# A two-helix binder on a PH domain

The surface we looked at belonged to a PH domain-containing protein from Bilateria. Our binder, a 63-residue miniprotein, lay across basic strands, a proline-bearing loop, and a second loop with a phenylalanine beside an aspartate. Every structure and binding effect here was computed rather than measured.

The target sequence: IHIKYVRVSQNRPLTRYLPTKDPTLDLVTFITSCGHNVDQCRHVMMTSSSCRGLLTKMTEGLGGRMRSWKKRWFVFDRSKKCLSYYVDSKESKPPRNIIYFQSIEDVFVDHLHQVNSPTPQLTFCLKTFDRMYYFVAASSDAMRIWIDVLFTGAEGHQNFL

The starting binder: MSDEEKARRIEHVLEIFLIMAQLYSGELFGNPSLSPEERIELIADFLEFAEEELNNAKSILRS

The predicted pose of the binder on its target:
């Protein structure tokens, strides 16, 4: 099944099939078919089943009162069906968090600019069952790649009836 | 958001907390090569995670 990922307006259903249900999906092939040149983007490291790279993540501390933006090493892994992030690229400690595909509902560019991002034009959102994550990508190309990559794991998306 | 929906989302927060607690305890008790300093760092990392999860649960309650 070859359905292009399409980000649609609120008034349109998504396509009938999400790539997250295709057990034979090759991530590099799929992302390249979306029009990305993964080999030329120095900010992502992609295999057939994974995508790795640095993203700057909004973090709230001290009872949610102090926002900060922390650089984290993200690992998207289709075989484990999760997005994890680590303090650094060594991945030698347990991850700081795990976000399972089944909780990922949507991924999109931040158009509201309500979180005081250091780089609003490179900021995108990951909507999960229980919260909204905000990320700043290293470049526009990296942002567009990460959005499409993460959407292949959006198993919590309610568009398949 | 209804109280039932809030409860389901908070239950998910707890599920993730328990999974992460198991991962961190597995590293702390299952890796004999950790120095005392590395053990303290793992505890601190878990506490930071736990605080973020508590903040998320509070945010859900007040949504």
């Amino acid at each position: 099944i070859h359905i292009k990922y399409v980000r649609v307006s609120q008034n349109r259903p998504l396509t009938r099939y999400l790539p997250t249900k295709d057990p034979t999906l090759d991530l590099v092939t799929f992302i390249t078919s979306c029009g990305h040149n993964v080999d030329q983007c120095r900010h992502v490291m992609m295999t057939s089943s994974s995508c790795r790279g640095l993203l700057t993540k909004m973090t709230e501390g001290l009872g949610g009162r102090m926002r900060s933006w922390k650089k984290r090493w993200f690992v998207f892994d289709r075989s484990k069906k999760c997005l994890s992030y680590y303090v650094d690229s060594k991945e030698s400690k347990p991850p700081r968090n795990i976000i399972y595909f089944q909780s990922i509902e949507d991924v999109f560019v931040d158009h509201l600019h309500q979180v005081n991002s250091p780089t609003p034009q490179l900021t995108f959102c990951l909507k999960t069952f229980d919260r909204m994550y905000y990320f700043v990508a290293a470049s526009s190309d990296a942002m567009r790649i990460w959005i499409d990559v993460l959407f292949t794991g959006a198993e919590g998306h309610q568009n398949f009836l | 958001m209804s109280d039932e929906e809030k409860a389901r989302r908070i239950e998910h927060v707890l599920e993730i907390f328990l999974i992460m607690a198991q991962l961190y305890s597995g590293e702390l008790f299952g890796n004999p090569s950790l120095s005392p300093e590395e053990r303290i760092e793992l505890i601190a990392d878990f506490l930071e995670f736990a605080e973020e999860e508590l903040n998320n649960a509070k945010s859900i309650l007040r949504s």

The binder's first helix covered target Pro94 through Tyr100 and reached Phe129 and Asp130. Its second helix offered acidic side chains to target Lys57, Arg72, Lys93, Arg96 and Arg131. All substitutions were in the binder, each candidate being built on the best design so far.

## The Pro94 and Phe129 loops

We began with methionine 20 to threonine and leucine 23 to alanine, which appeared to impair predicted binding severely. In the first helix, Met20 had lain against target Arg96, Asn97 and Ile98, while Leu23 had grazed Pro94 and Ile98. The candidate could not be placed confidently. Shortening both side chains may have hollowed out the interface, but neither could be blamed alone.

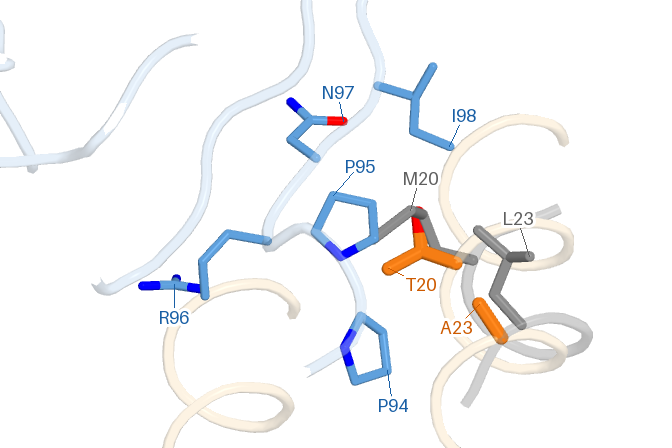
Methionine 20 to threonine and leucine 23 to alanine by target Pro94 through Ile98, with old side chains gray, new ones orange and target residues blue. Only one of the repeated predictions is pictured each time, with dashes for its possible hydrogen bonds; the description keeps to bonds found in a majority of the models.

With arginine 9 to leucine, the modeled association seemed to deteriorate sharply. Arg9, early in the first helix, had rested on target Phe129. Leucine kept that contact and also met Asp130, so perhaps the trouble was an uncharged, greasy group beside an acid.

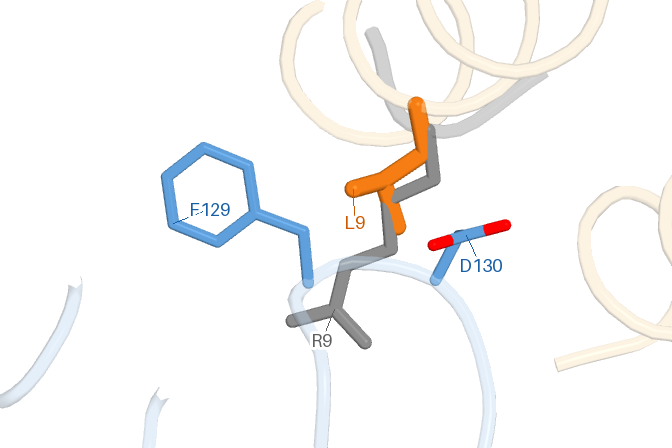
Arginine 9 to leucine, with target Phe129 and Asp130.

Relative to the best design so far, leucine 42 to valine made the predicted interaction much weaker. From the second helix, Leu42 had reached target Pro94; the shorter valine found no steady partner. Binder Glu41 and Asp45 also lost their salt bridges to target Lys93. New polar contacts elsewhere apparently did not compensate.

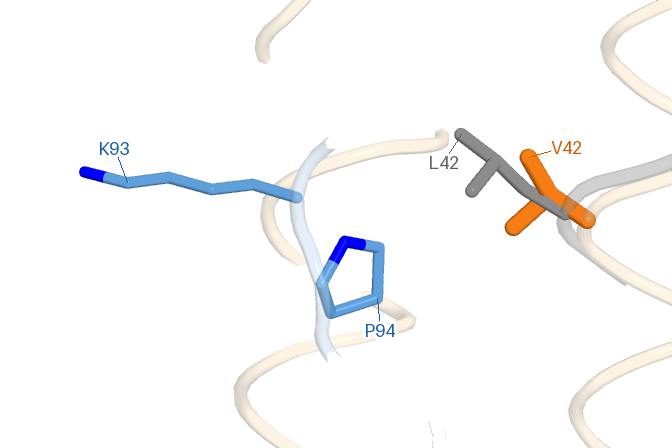
Leucine 42 to valine, with target Lys93 and Pro94.

A candidate combining arginine 8 to tyrosine and leucine 42 to phenylalanine was predicted to bind far worse. Tyr8 settled against target Phe129, which arginine had only brushed, and Phe42 added Lys93 to the Pro94 contact. Despite the extra packing, binder Glu53 lost its salt bridge to target Arg131.

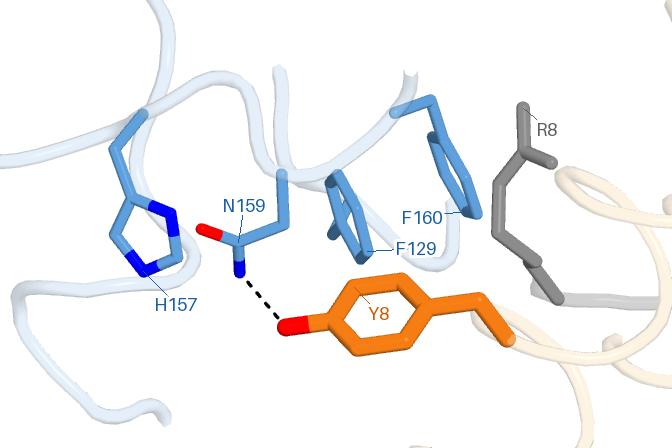
Arginine 8 to tyrosine, with target Phe129, His157, Asn159 and Phe160.

## The second helix and the flanks of the site

Next we modeled isoleucine 60 to phenylalanine, and it appeared to impair binding greatly. Both side chains, near the end of the second helix, lay against target Asp130. Binder Glu51 even gained a contact with target Leu62, and Glu52 a salt bridge with Arg131. The contacts did not explain the loss.

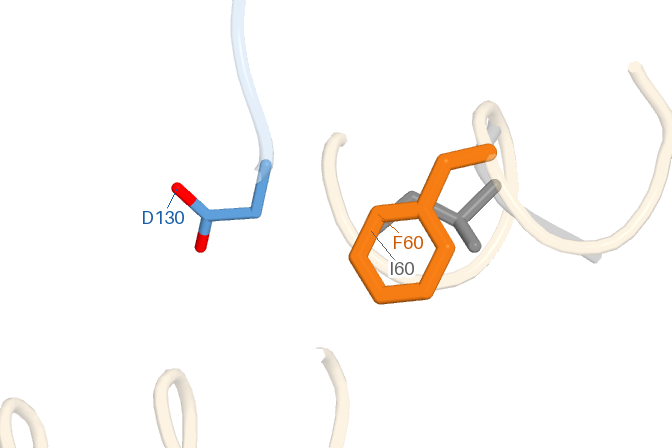
Isoleucine 60 to phenylalanine, with target Asp130.

With tyrosine 24 to glutamate and aspartate 45 to tyrosine, predicted binding seemed to fall steeply. Tyr24, in the first helix, had covered target Pro94 and hydrogen-bonded to the Pro95 backbone. Asp45, in the second, had formed salt bridges with Lys93 and Arg96. No reliable pose emerged, plausibly because the pair took away both a ring suited to proline and a charge suited to basic neighbors.

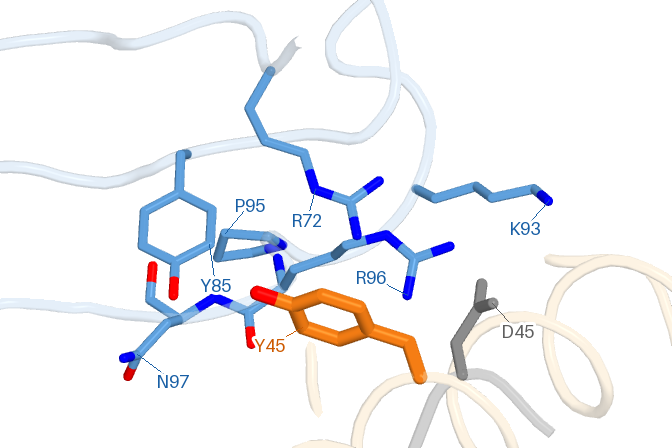
Aspartate 45 to tyrosine, laid onto the earlier design's pose, with target Arg72, Tyr85, Lys93, Pro95, Arg96 and Asn97.

Leucine 42 to glycine made the computed interaction weaker. The contact with target Pro94 disappeared, and glycine also tends to loosen a helix. Yet the penalty was smaller than with valine, so side-chain size could not be the whole explanation.

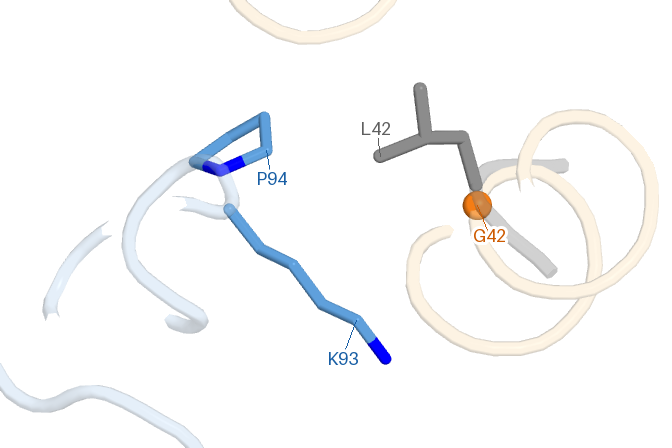
Leucine 42 to glycine, with target Lys93 and Pro94.

Arginine 9 to glutamate was expected to bind far worse than the best design so far. Arginine had leaned on target Phe129, whereas this candidate had no trustworthy placement. Repulsion from neighboring Asp130 was one possibility, though the leucine result suggested that simply losing the positive charge might be costly.

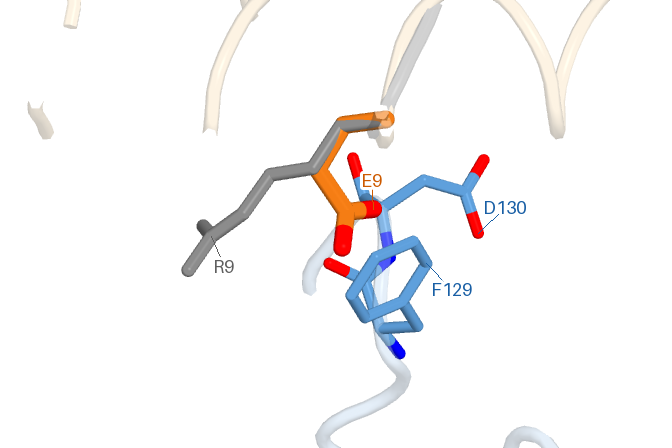
Arginine 9 to glutamate, laid onto the earlier design's pose, with target Phe129 and Asp130.

## Around Arg96 and Asp130

We then modeled leucine 23 to isoleucine with aspartate 45 to glutamate, and the pair appeared to impair binding. Ile23 made firmer contact with target Pro94 than leucine had. Glu45 kept the salt bridge to Lys93 but merely lay against Arg96, suggesting that the longer acid fitted less well between them.

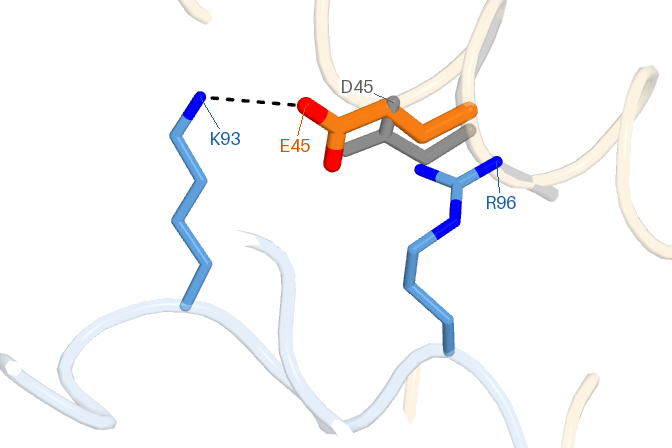
Aspartate 45 to glutamate, with target Lys93 and Arg96.

With aspartate 45 to glutamate alone, the predicted association again seemed to deteriorate. The glutamate now only skimmed target Val87 and Arg96, with neither salt bridge left. Binder Tyr24 lost its hydrogen bond to target Pro95, and Glu41 its pairing with Lys93. Since the charge was unchanged, the acid's length probably mattered.

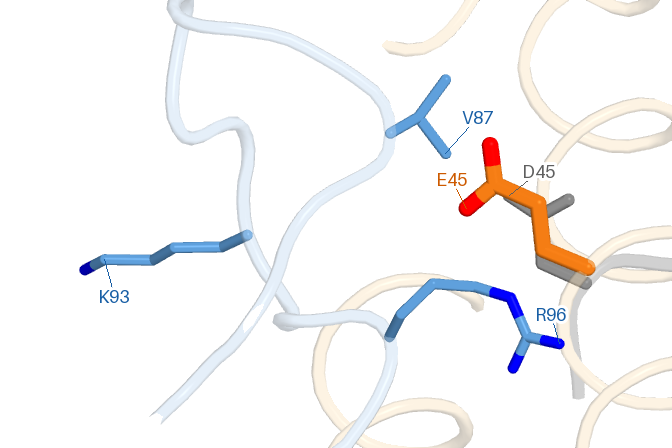
Aspartate 45 to glutamate, with target Val87, Lys93 and Arg96.

Arginine 8 to tyrosine, this time by itself, made the modeled interaction much weaker. The ring again lay on target Phe129, and binder Arg9 hydrogen-bonded to that residue's backbone. But binder Glu53 again lost target Arg131, and Asn56 lost its hydrogen bond to Asp130. Packing on one side of this loop may have disturbed polar contacts on the other.

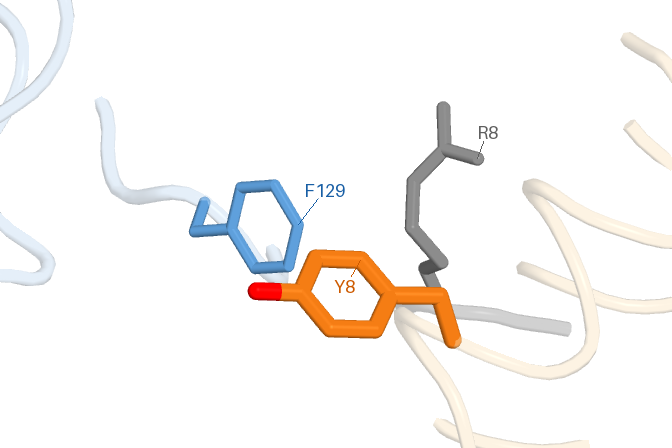
Arginine 8 to tyrosine, with target Phe129.

Glutamate 53 to aspartate with isoleucine 60 to lysine was predicted to bind far worse. Glu53 had paired with target Arg131 while sitting near the like charge of Asp130, which Ile60 touched. A shorter acid might have missed the arginine, but without a confident pose or separate substitutions, the cause stayed open.

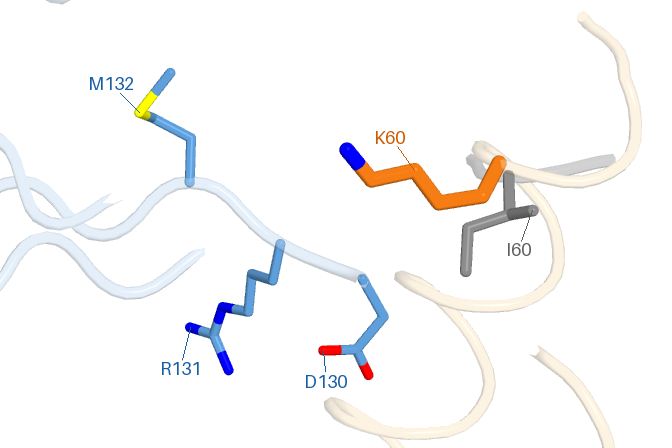
Isoleucine 60 to lysine, with target Asp130, Arg131 and Met132.

## The face of the first helix

When we modeled tyrosine 24 to aspartate, it appeared to impair binding. The small acid scarcely reached target Pro94 and made no hydrogen bond to Pro95. Binder Asp45 gained contacts with target Arg96 but lost its salt bridge to Lys93. The proline seemed better served by a broad aromatic face.

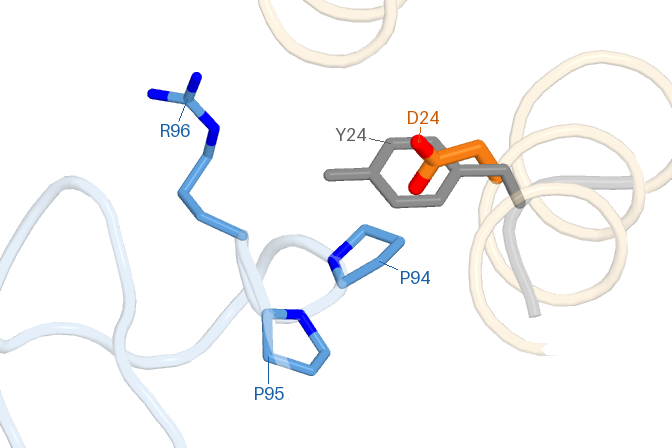
Tyrosine 24 to aspartate, with target Pro94, Pro95 and Arg96.

With arginine 9 to lysine and glutamate 51 to glutamine, the predicted association seemed to improve. Lys9 kept the positive charge and the contact with target Phe129, adding a hydrogen bond to its backbone and packing against Asp130. In the second helix, Gln51 met target Leu62, where glutamate had lacked a steady partner. A neutral amide may suit that nonpolar neighbor, but similar contacts had appeared in poorer candidates, and neither substitution was tested alone. Both were carried forward in the new best design so far.

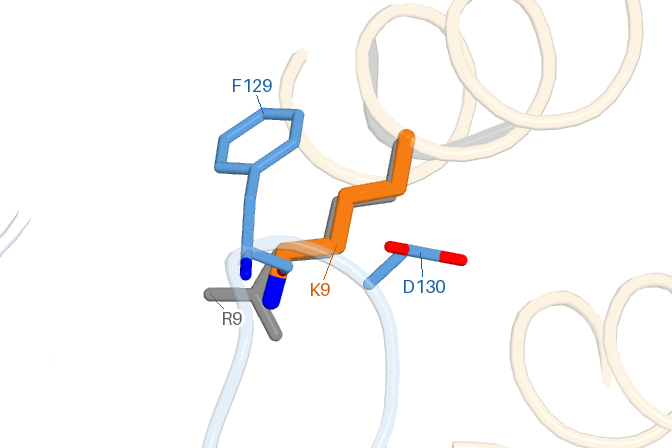
Arginine 9 to lysine, with target Phe129 and Asp130.

On that background, valine 13 to tyrosine made the computed interaction much weaker. Val13 had sat against target Asp130, and the tyrosine candidate gave no dependable pose. A large ring may not have fitted where a compact side chain did.

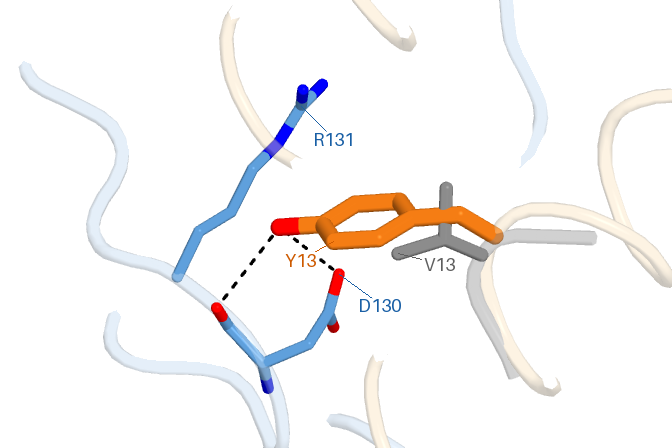
Valine 13 to tyrosine, with target Asp130 and Arg131.

Lysine 9 to asparagine was expected to bind far worse than the best design so far. Lysine had touched target Phe129 and Asp130 and bonded to the Phe129 backbone; with asparagine, the binder's placement became uncertain. Together with the leucine and glutamate results, this suggested a need for a long, positive side chain.

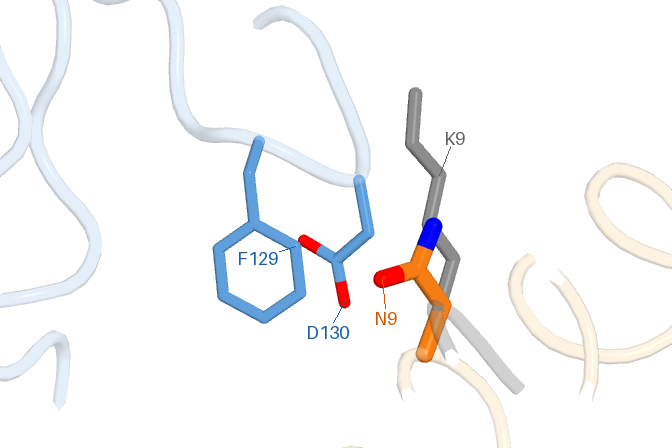
Lysine 9 to asparagine, with target Phe129 and Asp130.

We modeled tyrosine 24 to isoleucine with glutamate 48 to leucine, and binding appeared to be badly impaired. Isoleucine lacked the ring and hydroxyl that tyrosine had offered target Pro94 and Pro95. Leucine could not replace the salt bridges from Glu48, in the second helix, to target Lys70, Arg72 and Arg96. No convincing pose was found, and either loss could have contributed.

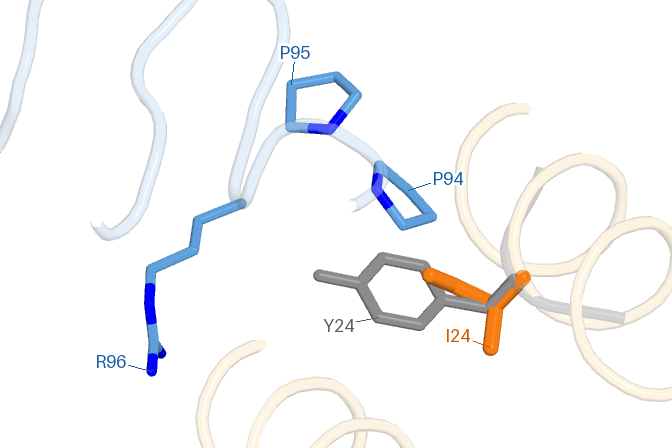
Tyrosine 24 to isoleucine, laid onto the earlier design's pose, with target Pro94, Pro95 and Arg96.

With histidine 12 to tyrosine, the modeled association seemed to improve. His12 had rested on target Phe129 and Asp130; tyrosine kept both and extended to Ser103. The larger ring probably covered this patch more fully, even though binder Lys9 lost contact with target Asp130, and Leu23 with Pro95. This substitution was kept.

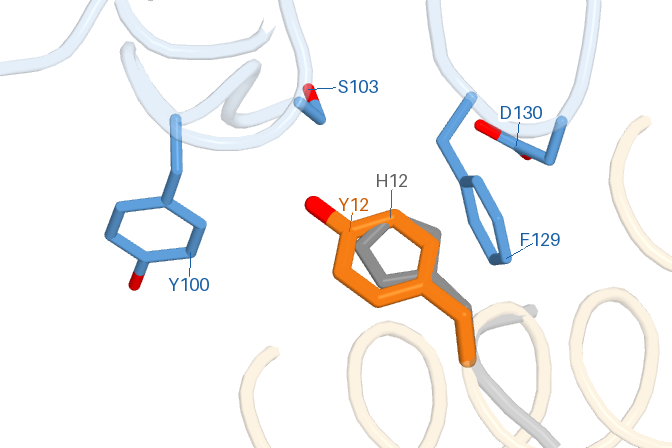
Histidine 12 to tyrosine, with target Tyr100, Ser103, Phe129 and Asp130.

## What this surface asks of a binder

The best design overall carried arginine 9 to lysine, histidine 12 to tyrosine and glutamate 51 to glutamine. It was predicted to bind far better than the start, with a confidently modeled interface.

The final binder: MSDEEKARKIEYVLEIFLIMAQLYSGELFGNPSLSPEERIELIADFLEFAQEELNNAKSILRS

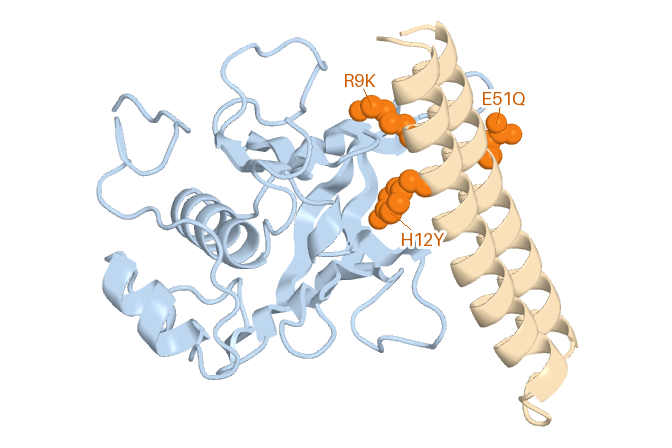
The whole final complex, with the target pale blue, the binder pale orange and side chains that differ from the start as orange spheres.

On the binder's first helix, the predictions favored lysine at 9, tyrosine at 12 and compact valine at 13, against target Phe129 and Asp130. Binder Ile16 and Ile19 covered target Tyr100, though neither was varied. Met20 spanned target Arg96 through Ile98, and position 24 favored tyrosine for packing on Pro94 and bonding to the Pro95 backbone.

On the second helix, the favored design used acids: short Asp45 and Glu48 for target Arg96, Glu52 for Lys57, and Glu53 for Arg131. Binder Phe49 met target Asn97 and Gln51 met Leu62, while Asn55 hydrogen-bonded to the backbone of target Glu60 and Gly61, and Asn56 to Asp130. Binder Leu42 and Ile60 were best left alone, although neither held a steady contact in the final model.

The predictions argued against removing the positive charge at binder position 9, placing tyrosine at 8 or 13, shrinking 42, lengthening the acid at 45, or replacing the ring at 24. They favored matching each side chain's reach and charge to its patch, since extra contacts alone often came with weaker predicted binding.